Reshaping a minibinder for a bacterial DUF1667 protein

The starting design is a 93-residue minibinder of helices and strands, and modelling finds no reliable way to seat it on its target, a bacterial DUF1667 domain-containing protein.

Target sequence: MKILTCIVCPVGCKIKIDEDGNIQGARCDRGVGFVKRELLSSERILTTTVKIEGGIVRVIPVKSSRPVSKNKLRDIVKRISNISVPAPINRGDVVYEDNDVKLVATRSVPEREDV

Starting binder sequence: GKPFRGVKELEVHAVQEMLKLFKLLEKGNGFKVTLRKNSVTMEDKEPYEIKATIIQEEKGEPARIRISFYAKEDTEETRELFEAVVSVARLYQ

A model of the two together, with the target as the first chain:
Amino acid sequence: MKILTCIVCPVGCKIKIDEDGNIQGARCDRGVGFVKRELLSSERILTTTVKIEGGIVRVIPVKSSRPVSKNKLRDIVKRISNISVPAPINRGDVVYEDNDVKLVATRSVPEREDV
Amino acid sequence: GKPFRGVKELEVHAVQEMLKLFKLLEKGNGFKVTLRKNSVTMEDKEPYEIKATIIQEEKGEPARIRISFYAKEDTEETRELFEAVVSVARLYQ
């Protein structure tokens, strides 16, 4: 059994989904629609962190440029946990790309200039 | 600037796999992940500190986990970093 919190409105209904995909606890049509889209989606945006070399901070938040298959998300995070990218990084820059994912920086990180 | 302190509690499944992934992130990302039974410890480290604590110890799932974040400055950037760390844990809800 899976429980989702509906994000369509401020109420935040707790919606339960059994192993057969039956939906329980939805109080409005928009909540049902939200859960159905989440259940049918095999993809989601990946949000994680990437290490930076030579920046004023050591890591940045990144997100995938488009939804990524749910069954790949954990492996992608494992792959990037061991990499680092050189500063500077500008918001919107592609920080990492492979066949499964393109990760884009959500903030800028200037290069450290302490030599 | 004032400090930013973020706390998020989640029910998670496959908690051991999630903890292994956090340990990999700690190694590669240069932030510290402290795993503690029944406790939360905040350490004052620059520019930020991240801790994950298992709140419930019963075997089986789901388990509850608390992610604690501290940053010396409260900015949009430090808040985004906190949310990115939380989103990794959400892969295991």

All structures and outcomes here come from computation rather than experiment. Each round applies one or more swaps to the incumbent, the best design so far. Residues belong to the binder unless identified as the target's.

Round 1 makes R90E/Y92F, which is predicted to outperform the starting design. Both positions lie in the second helix. The binder now settles into a defined pose, with F92 against target R74 and E90 just grazing target R44. Replacing arginine with glutamate may remove a repulsion near that target arginine, but the two swaps cannot be credited separately. The pair is carried forward.

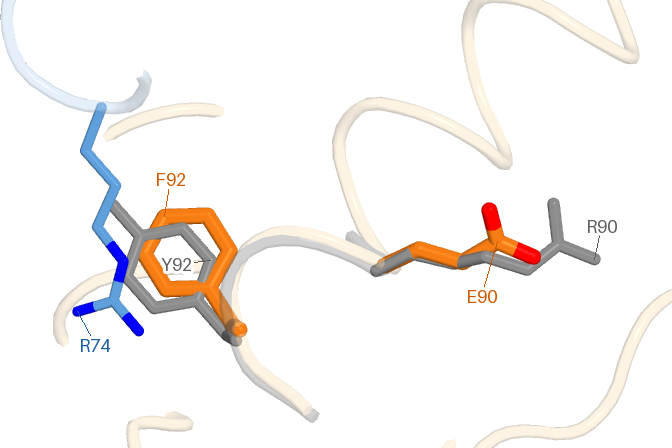
R90E/Y92F is shown with target R74, with old side chains in gray, new ones in orange and target residues in blue. In every panel, a dashed line is a polar contact in that particular model; only those that persist from model to model count as bonds in the text.

In round 2, L25K seems to leave predicted complex formation about where it was. The leucine, in the first helix, rests against target S81. Lysine keeps that contact and adds hydrogen bonds to target T49 and S81, while Y48 and L91 pick up target V57 and V77, respectively. The cost of partly burying a charge may cancel these gains. The incumbent stays.

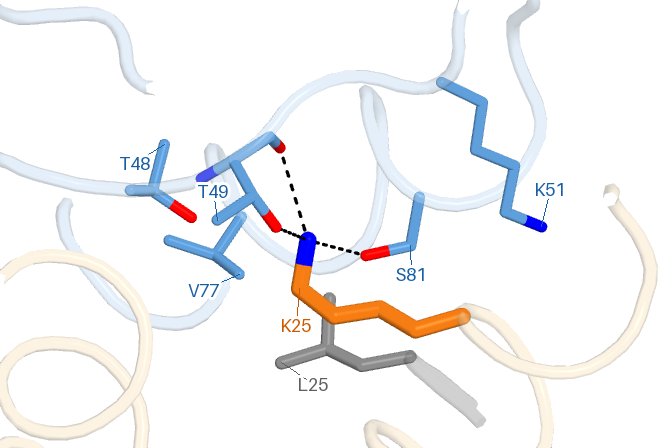
L25K is shown with target T48, T49, K51, V77 and S81.

After L25I/N29L in round 3, the predicted affinity is lower. In the incumbent's first helix, L25 meets target S81, while N29 hydrogen-bonds to the backbone of target K51 and leans on target V59. The variant cannot be placed reliably. Leucine lacks the amide that made the bond, and isoleucine branches close to the helix backbone, so either change could be responsible. Neither is kept.

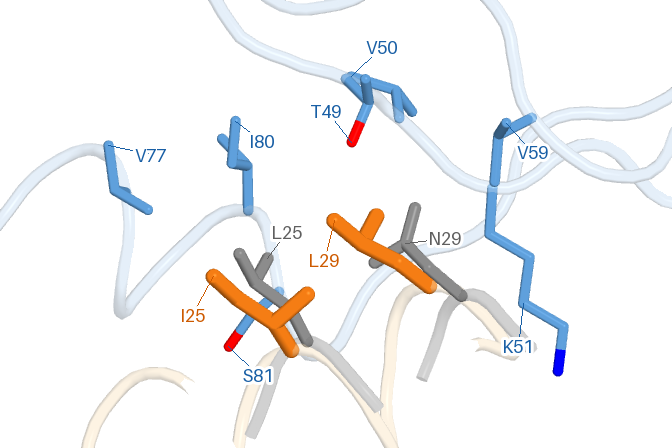
L25I/N29L is shown with target residues including T49, K51, V59 and S81.

Round 4 tries N29Q, and the prediction, in a word, is better. Glutamine retains the amide on a side chain one carbon longer. In place of the bond to the backbone of target K51, it hydrogen-bonds to both backbone and side chain of target T49, and lies against that residue and target S81. The extra reach probably positions the amide more favorably along this target strand. N29Q joins the incumbent.

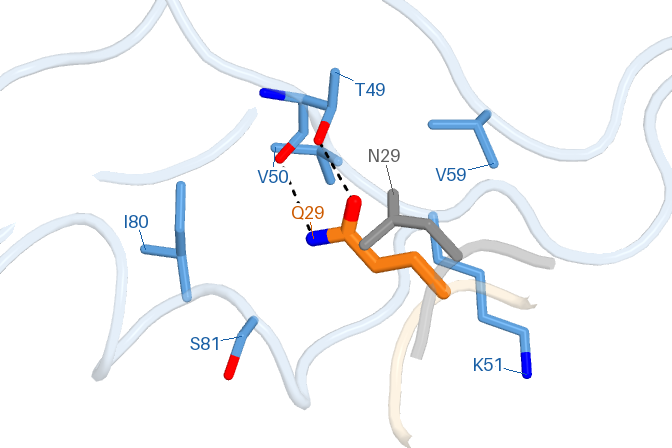
N29Q is shown with target T49, V50, K51, V59, I80 and S81.

The G30E/L91A variant of round 5 is modelled as a far weaker binder. G30, in a loop, has no lasting contact in the incumbent, whereas L91 in the second helix nestles against target L73 and R74 and bonds to the latter through its backbone. With the swaps, the pose becomes uncertain. Alanine removes much of a hydrophobic contact, and glutamate may restrict a turn that needs glycine. Both are discarded.

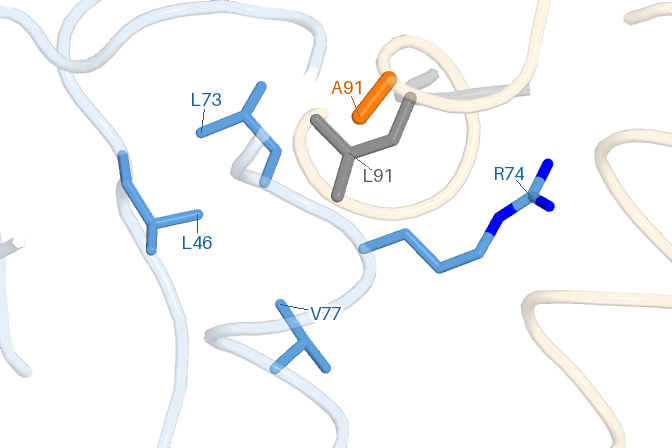
L91A is shown with target L46, L73, R74 and V77.

With A84M in round 6, the predicted grip is far looser than before. The alanine, in the second helix, fits against target T48 and P61; methionine meets target T49 instead. D44 gains a salt bridge to target R58, but E80, L81 and V88 lose their respective contacts with target T106, V59 and T48. The larger side chain probably wedges the helix away from the surface. Alanine stays.

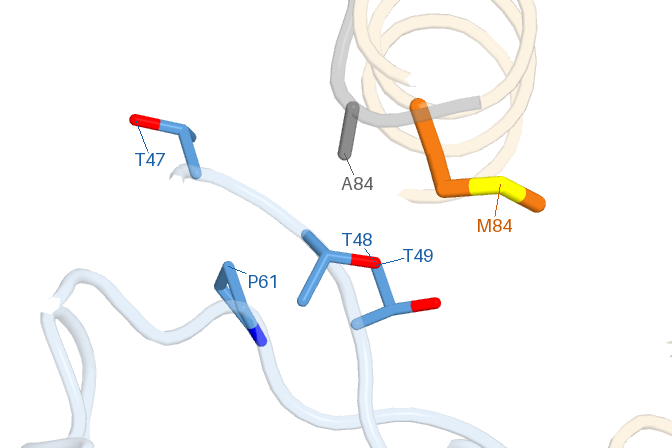
A84M is shown with target T47, T48, T49 and P61.

Round 7 makes E11I/L25H, which is predicted to underperform the incumbent by a wide margin. E11, in the first strand, has no regular partner on the target, and L25 only brushes target T49, V77 and S81. Yet the variant has no dependable pose. Histidine may fit poorly, or the strand swap may disturb the fold, but such light contacts do not explain the loss. The pair is dropped.

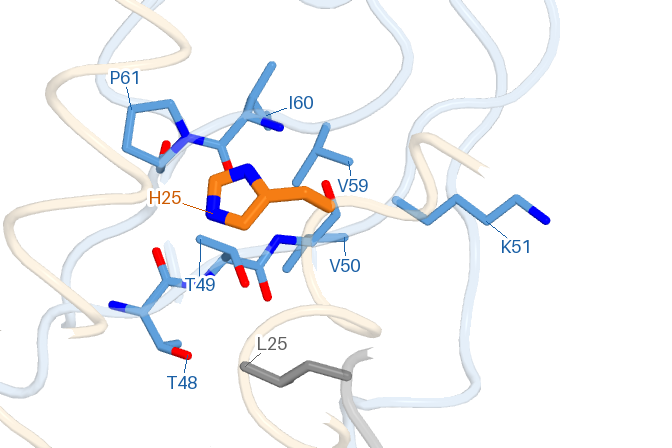
L25H, with the variant laid onto the earlier design's pose, is shown with target T48 to K51 and V59 to P61.

In round 8, E77Y/F92Y is predicted to favor complex formation strongly over the incumbent. E77, in the second helix, forms a salt bridge with target R107. Tyrosine gives up the charge but still lies against that arginine, spreads onto target V57 and P61, and hydrogen-bonds to the backbone of target V59. Position 92 returns to its original tyrosine and remains against target R74.

Elsewhere, L25, Q29 and D44 gain contacts with target V77, V59 and R58, respectively, while the losses include a salt bridge from E17 to target R74. Y77 is the likelier source of the gain, since its ring suits a nonpolar patch and its hydroxyl can satisfy exposed backbone, although the paired swap leaves this an inference. Both swaps are carried forward.

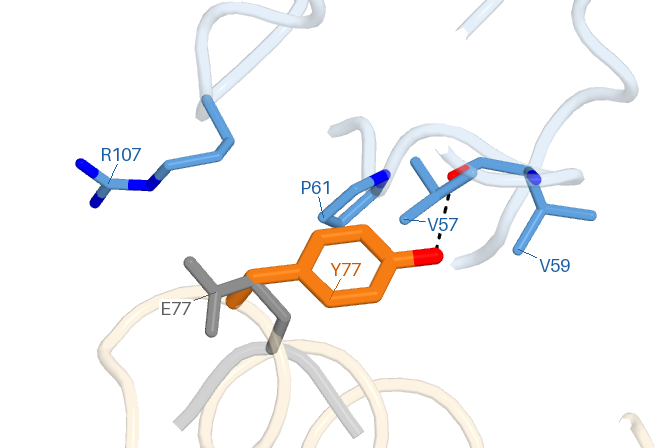
E77Y is shown with target V57, V59, P61 and R107.

After G28V/Y77F in round 9, the computed affinity is much lower. Phenylalanine still covers target V57, P61 and R107 and adds target V109, but loses the backbone hydrogen bond. In the first helix, valine presses on target N82, which glycine only skims, and L25 slips off target V77. The missing hydroxyl and the added bulk are both plausible causes. The incumbent stands.

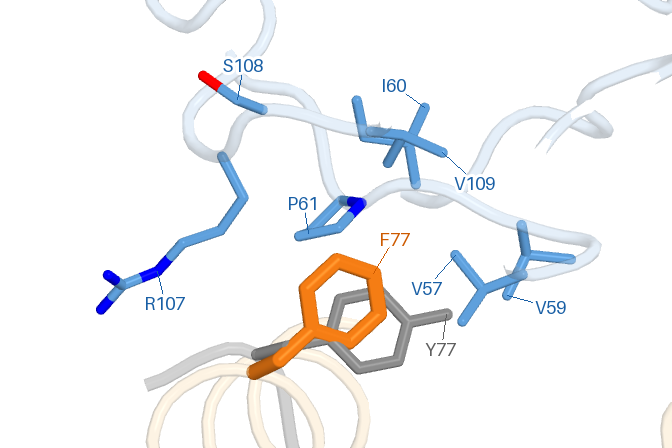
Y77F is shown with target residues including V57, V59, P61, R107 and V109.

Round 10 tries G28N, and the predicted verdict is worse. Where glycine makes only glancing contact, asparagine hydrogen-bonds to target N82 and the backbone of target S81. However, L25 loses target V77 and S81, and Q29 loses target K51. As may also happen with valine, a side chain here seems to displace the first helix, so new bonds come at the expense of existing packing. Glycine is retained.

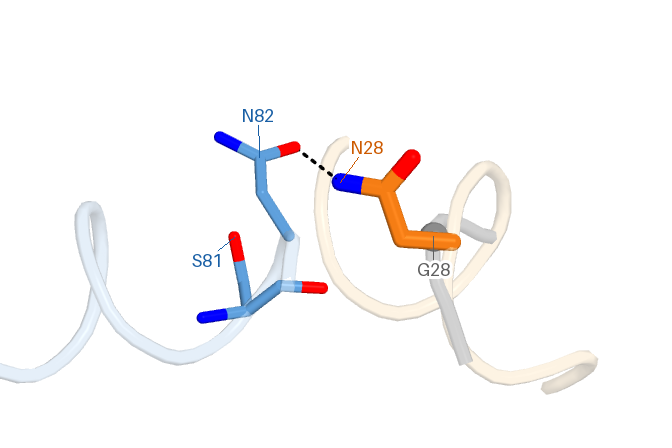
G28N is shown with target S81 and N82.

The Q56E variant of round 11 appears, in the model, to be a weaker binder. Neither residue at this position in the fourth strand engages the target consistently. L25 and Q29 lose target V77 and V59, while F31 and L81 gain target T49 and V59. The added charge may act indirectly, but the contacts offer no clear cause. The swap is set aside.

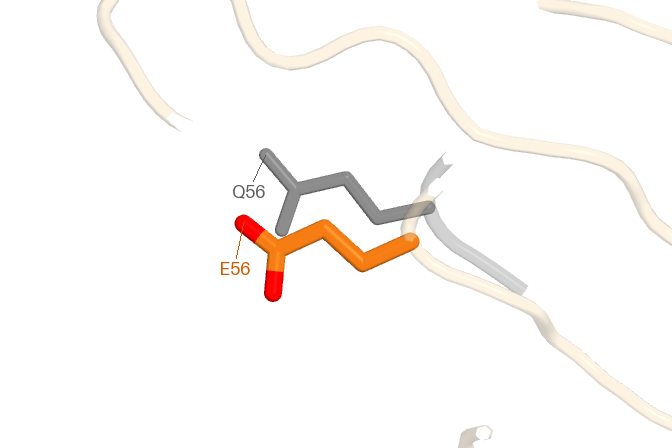
Q56E is shown with no target residue close enough to draw.

With A14Y/E61T in round 12, the expected grip is about as tight as before. Both are loop positions without a stable hold on the target. The new tyrosine only grazes target R74, and threonine remains uninvolved. L24 gains target S81, while E90 loses the salt bridge it makes to target R44 in the incumbent. These peripheral positions seem tolerant of the swaps, but the incumbent is unchanged.

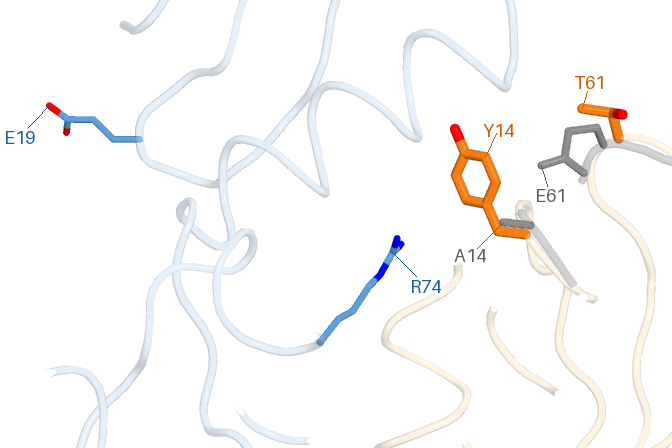
A14Y/E61T is shown with target E19 and R74.

Round 13 makes P47M/E90D, which is predicted to fall far short of the incumbent. Methionine touches target V57 as the loop proline does, and aspartate preserves the salt bridge to target R44. Neighboring Y48, however, loses target V57. Proline may hold the loop in shape, or the shorter acid may constrain the pose, but these modest contact changes do not account for so large a drop. Neither swap is kept.

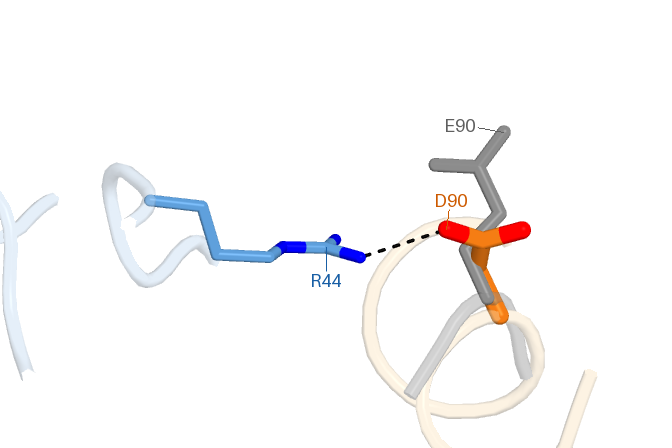
E90D is shown with target R44.

In round 14, L81I/E90V seems to disfavor complex formation in the model. In the second helix, L81 lightly touches target T49 and V59, whereas isoleucine meets target P61. Valine gives up the salt bridge to target R44 and contacts target I7. New contacts appear from L10 to target T5 and from E46 to target R58, while L25, Q29 and D44 lose packing. This suggests a shift to a less favorable seat, and the incumbent remains.

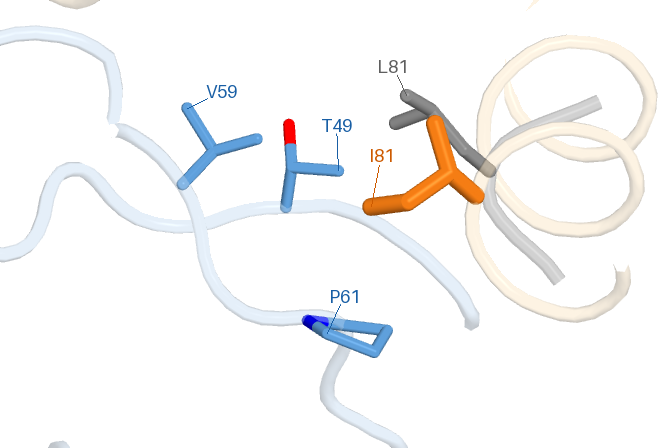
L81I, with the old binder laid onto the new pose, is shown with target T49, V59 and P61.

After E26Q/E90K in round 15, the predicted affinity is lower. Position 26, in the first helix, loses its faint contact with target T49. Lysine at 90 replaces the salt bridge to target R44 with a marginal contact between like charges, and L25, Q29 and D44 again lose packing. The charge reversal is the more obvious suspect, though it is not tested alone. The pair is discarded.

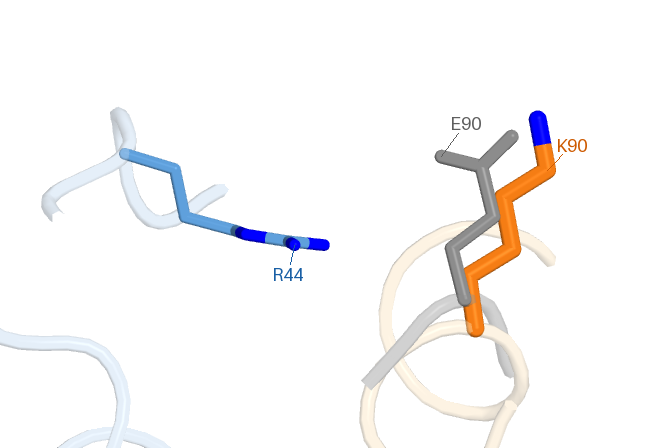
E90K is shown with target R44.

Round 16 tries V88S, and the prediction is, in short, much worse. Valine in the second helix sits against target T48, and serine hydrogen-bonds to it instead. The first helix also loses contacts, L21 with target K78 and L25 with target V77 and S81. Valine's nonpolar bulk probably helps seat both helices in a way that a small polar group cannot. Valine stays.

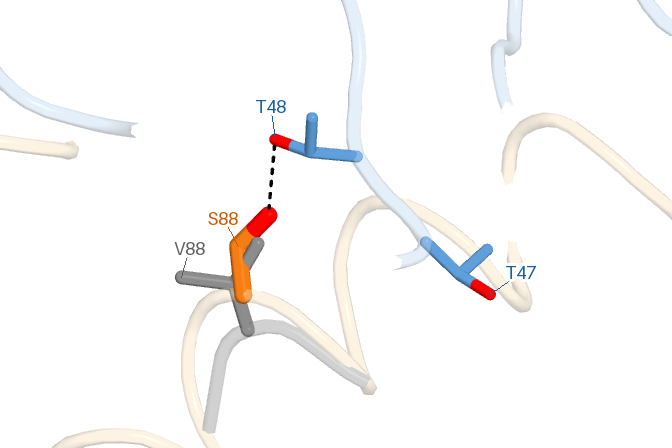
V88S is shown with target T47 and T48.

The E26P/E76R variant of round 17 is modelled as a much weaker binder. E76, in the second helix, forms a salt bridge with target R107; arginine instead brings positive charge close to target R91 and R107. Proline loses the slight contact with target T49 and may distort the first helix, where L24 and L25 lose packing and Q29 loses its bond to the target backbone. Both swaps could contribute, and neither is retained.

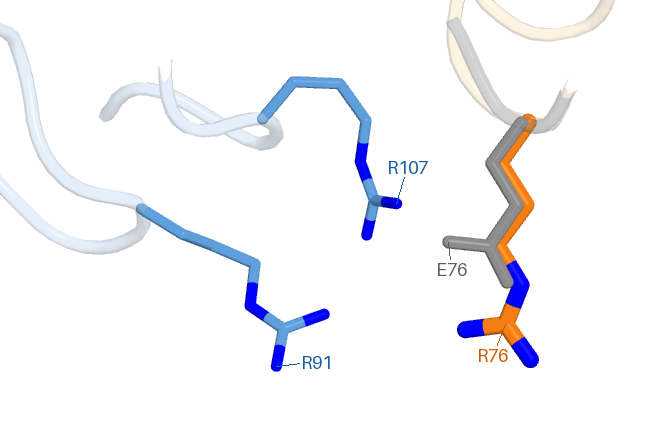
E76R is shown with target R91 and R107.

With L21M/F31M in round 18, the computed grip is looser than before. Methionine at 21, in the first helix, keeps leucine's contacts with target V77 and K78 and adds target R74. In the following loop, F31 lies against target R58 and V59, while its replacement moves to target T49. L25, Q29 and D44 also lose packing. A flat ring may suit that site better than a flexible chain, but the effects are not separated. The incumbent holds.

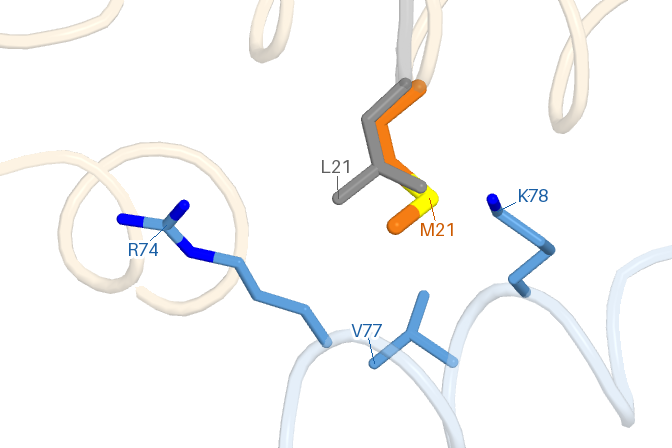
L21M is shown with target R74, V77 and K78.

The best design overall is the one from round 8, predicted to bind far better than the start. It carries N29Q/E77Y/R90E, position 92 having returned to tyrosine.

Final binder sequence: GKPFRGVKELEVHAVQEMLKLFKLLEKGQGFKVTLRKNSVTMEDKEPYEIKATIIQEEKGEPARIRISFYAKEDTEYTRELFEAVVSVAELYQ

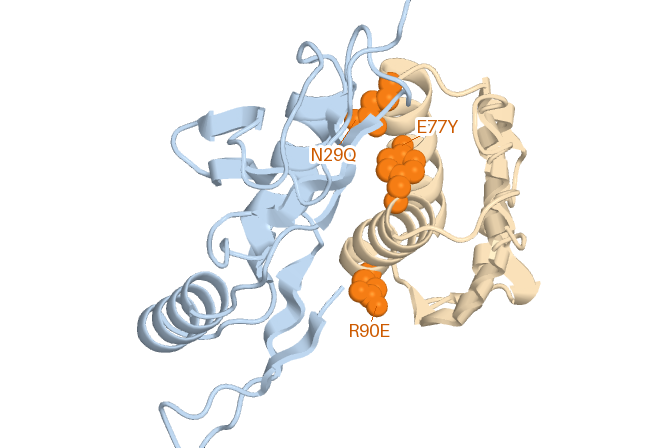
The whole final complex is shown with the target in pale blue, the binder in pale orange and the N29Q/E77Y/R90E side chains as orange spheres.

The predictions favor a binder that combines close packing with hydrogen bonds to the backbone of the target's strands. Glutamine at 29 reaches target T49, and tyrosine at 77 bonds to target V59 while covering target V57 and P61. Of the retained swaps, only N29Q is tested alone. Against target T48, the preference is for a small residue at 84 and a nonpolar valine at 88. Leucines at 21, 24, 25 and 91, together with Y92, cover the target helix from L73 to S81, although 25 also tolerates lysine. F31, P47 and Y48 cover the stretch from target V57 to V59.

Around this core, the favored design sets acids against the target's arginines: D44 at target R58, E76 and E80 at target R107, and E90 at target R44. The predictions argue against added bulk at 28 or 84, serine at 88 and glutamate at 56. With less certainty, because the swaps come in pairs, they also discourage positive charge at 76 or 90, proline in the first helix, trimming L91 and removing the hydroxyl of Y77. A new hydrogen bond is expected to help only if the packing around it largely survives.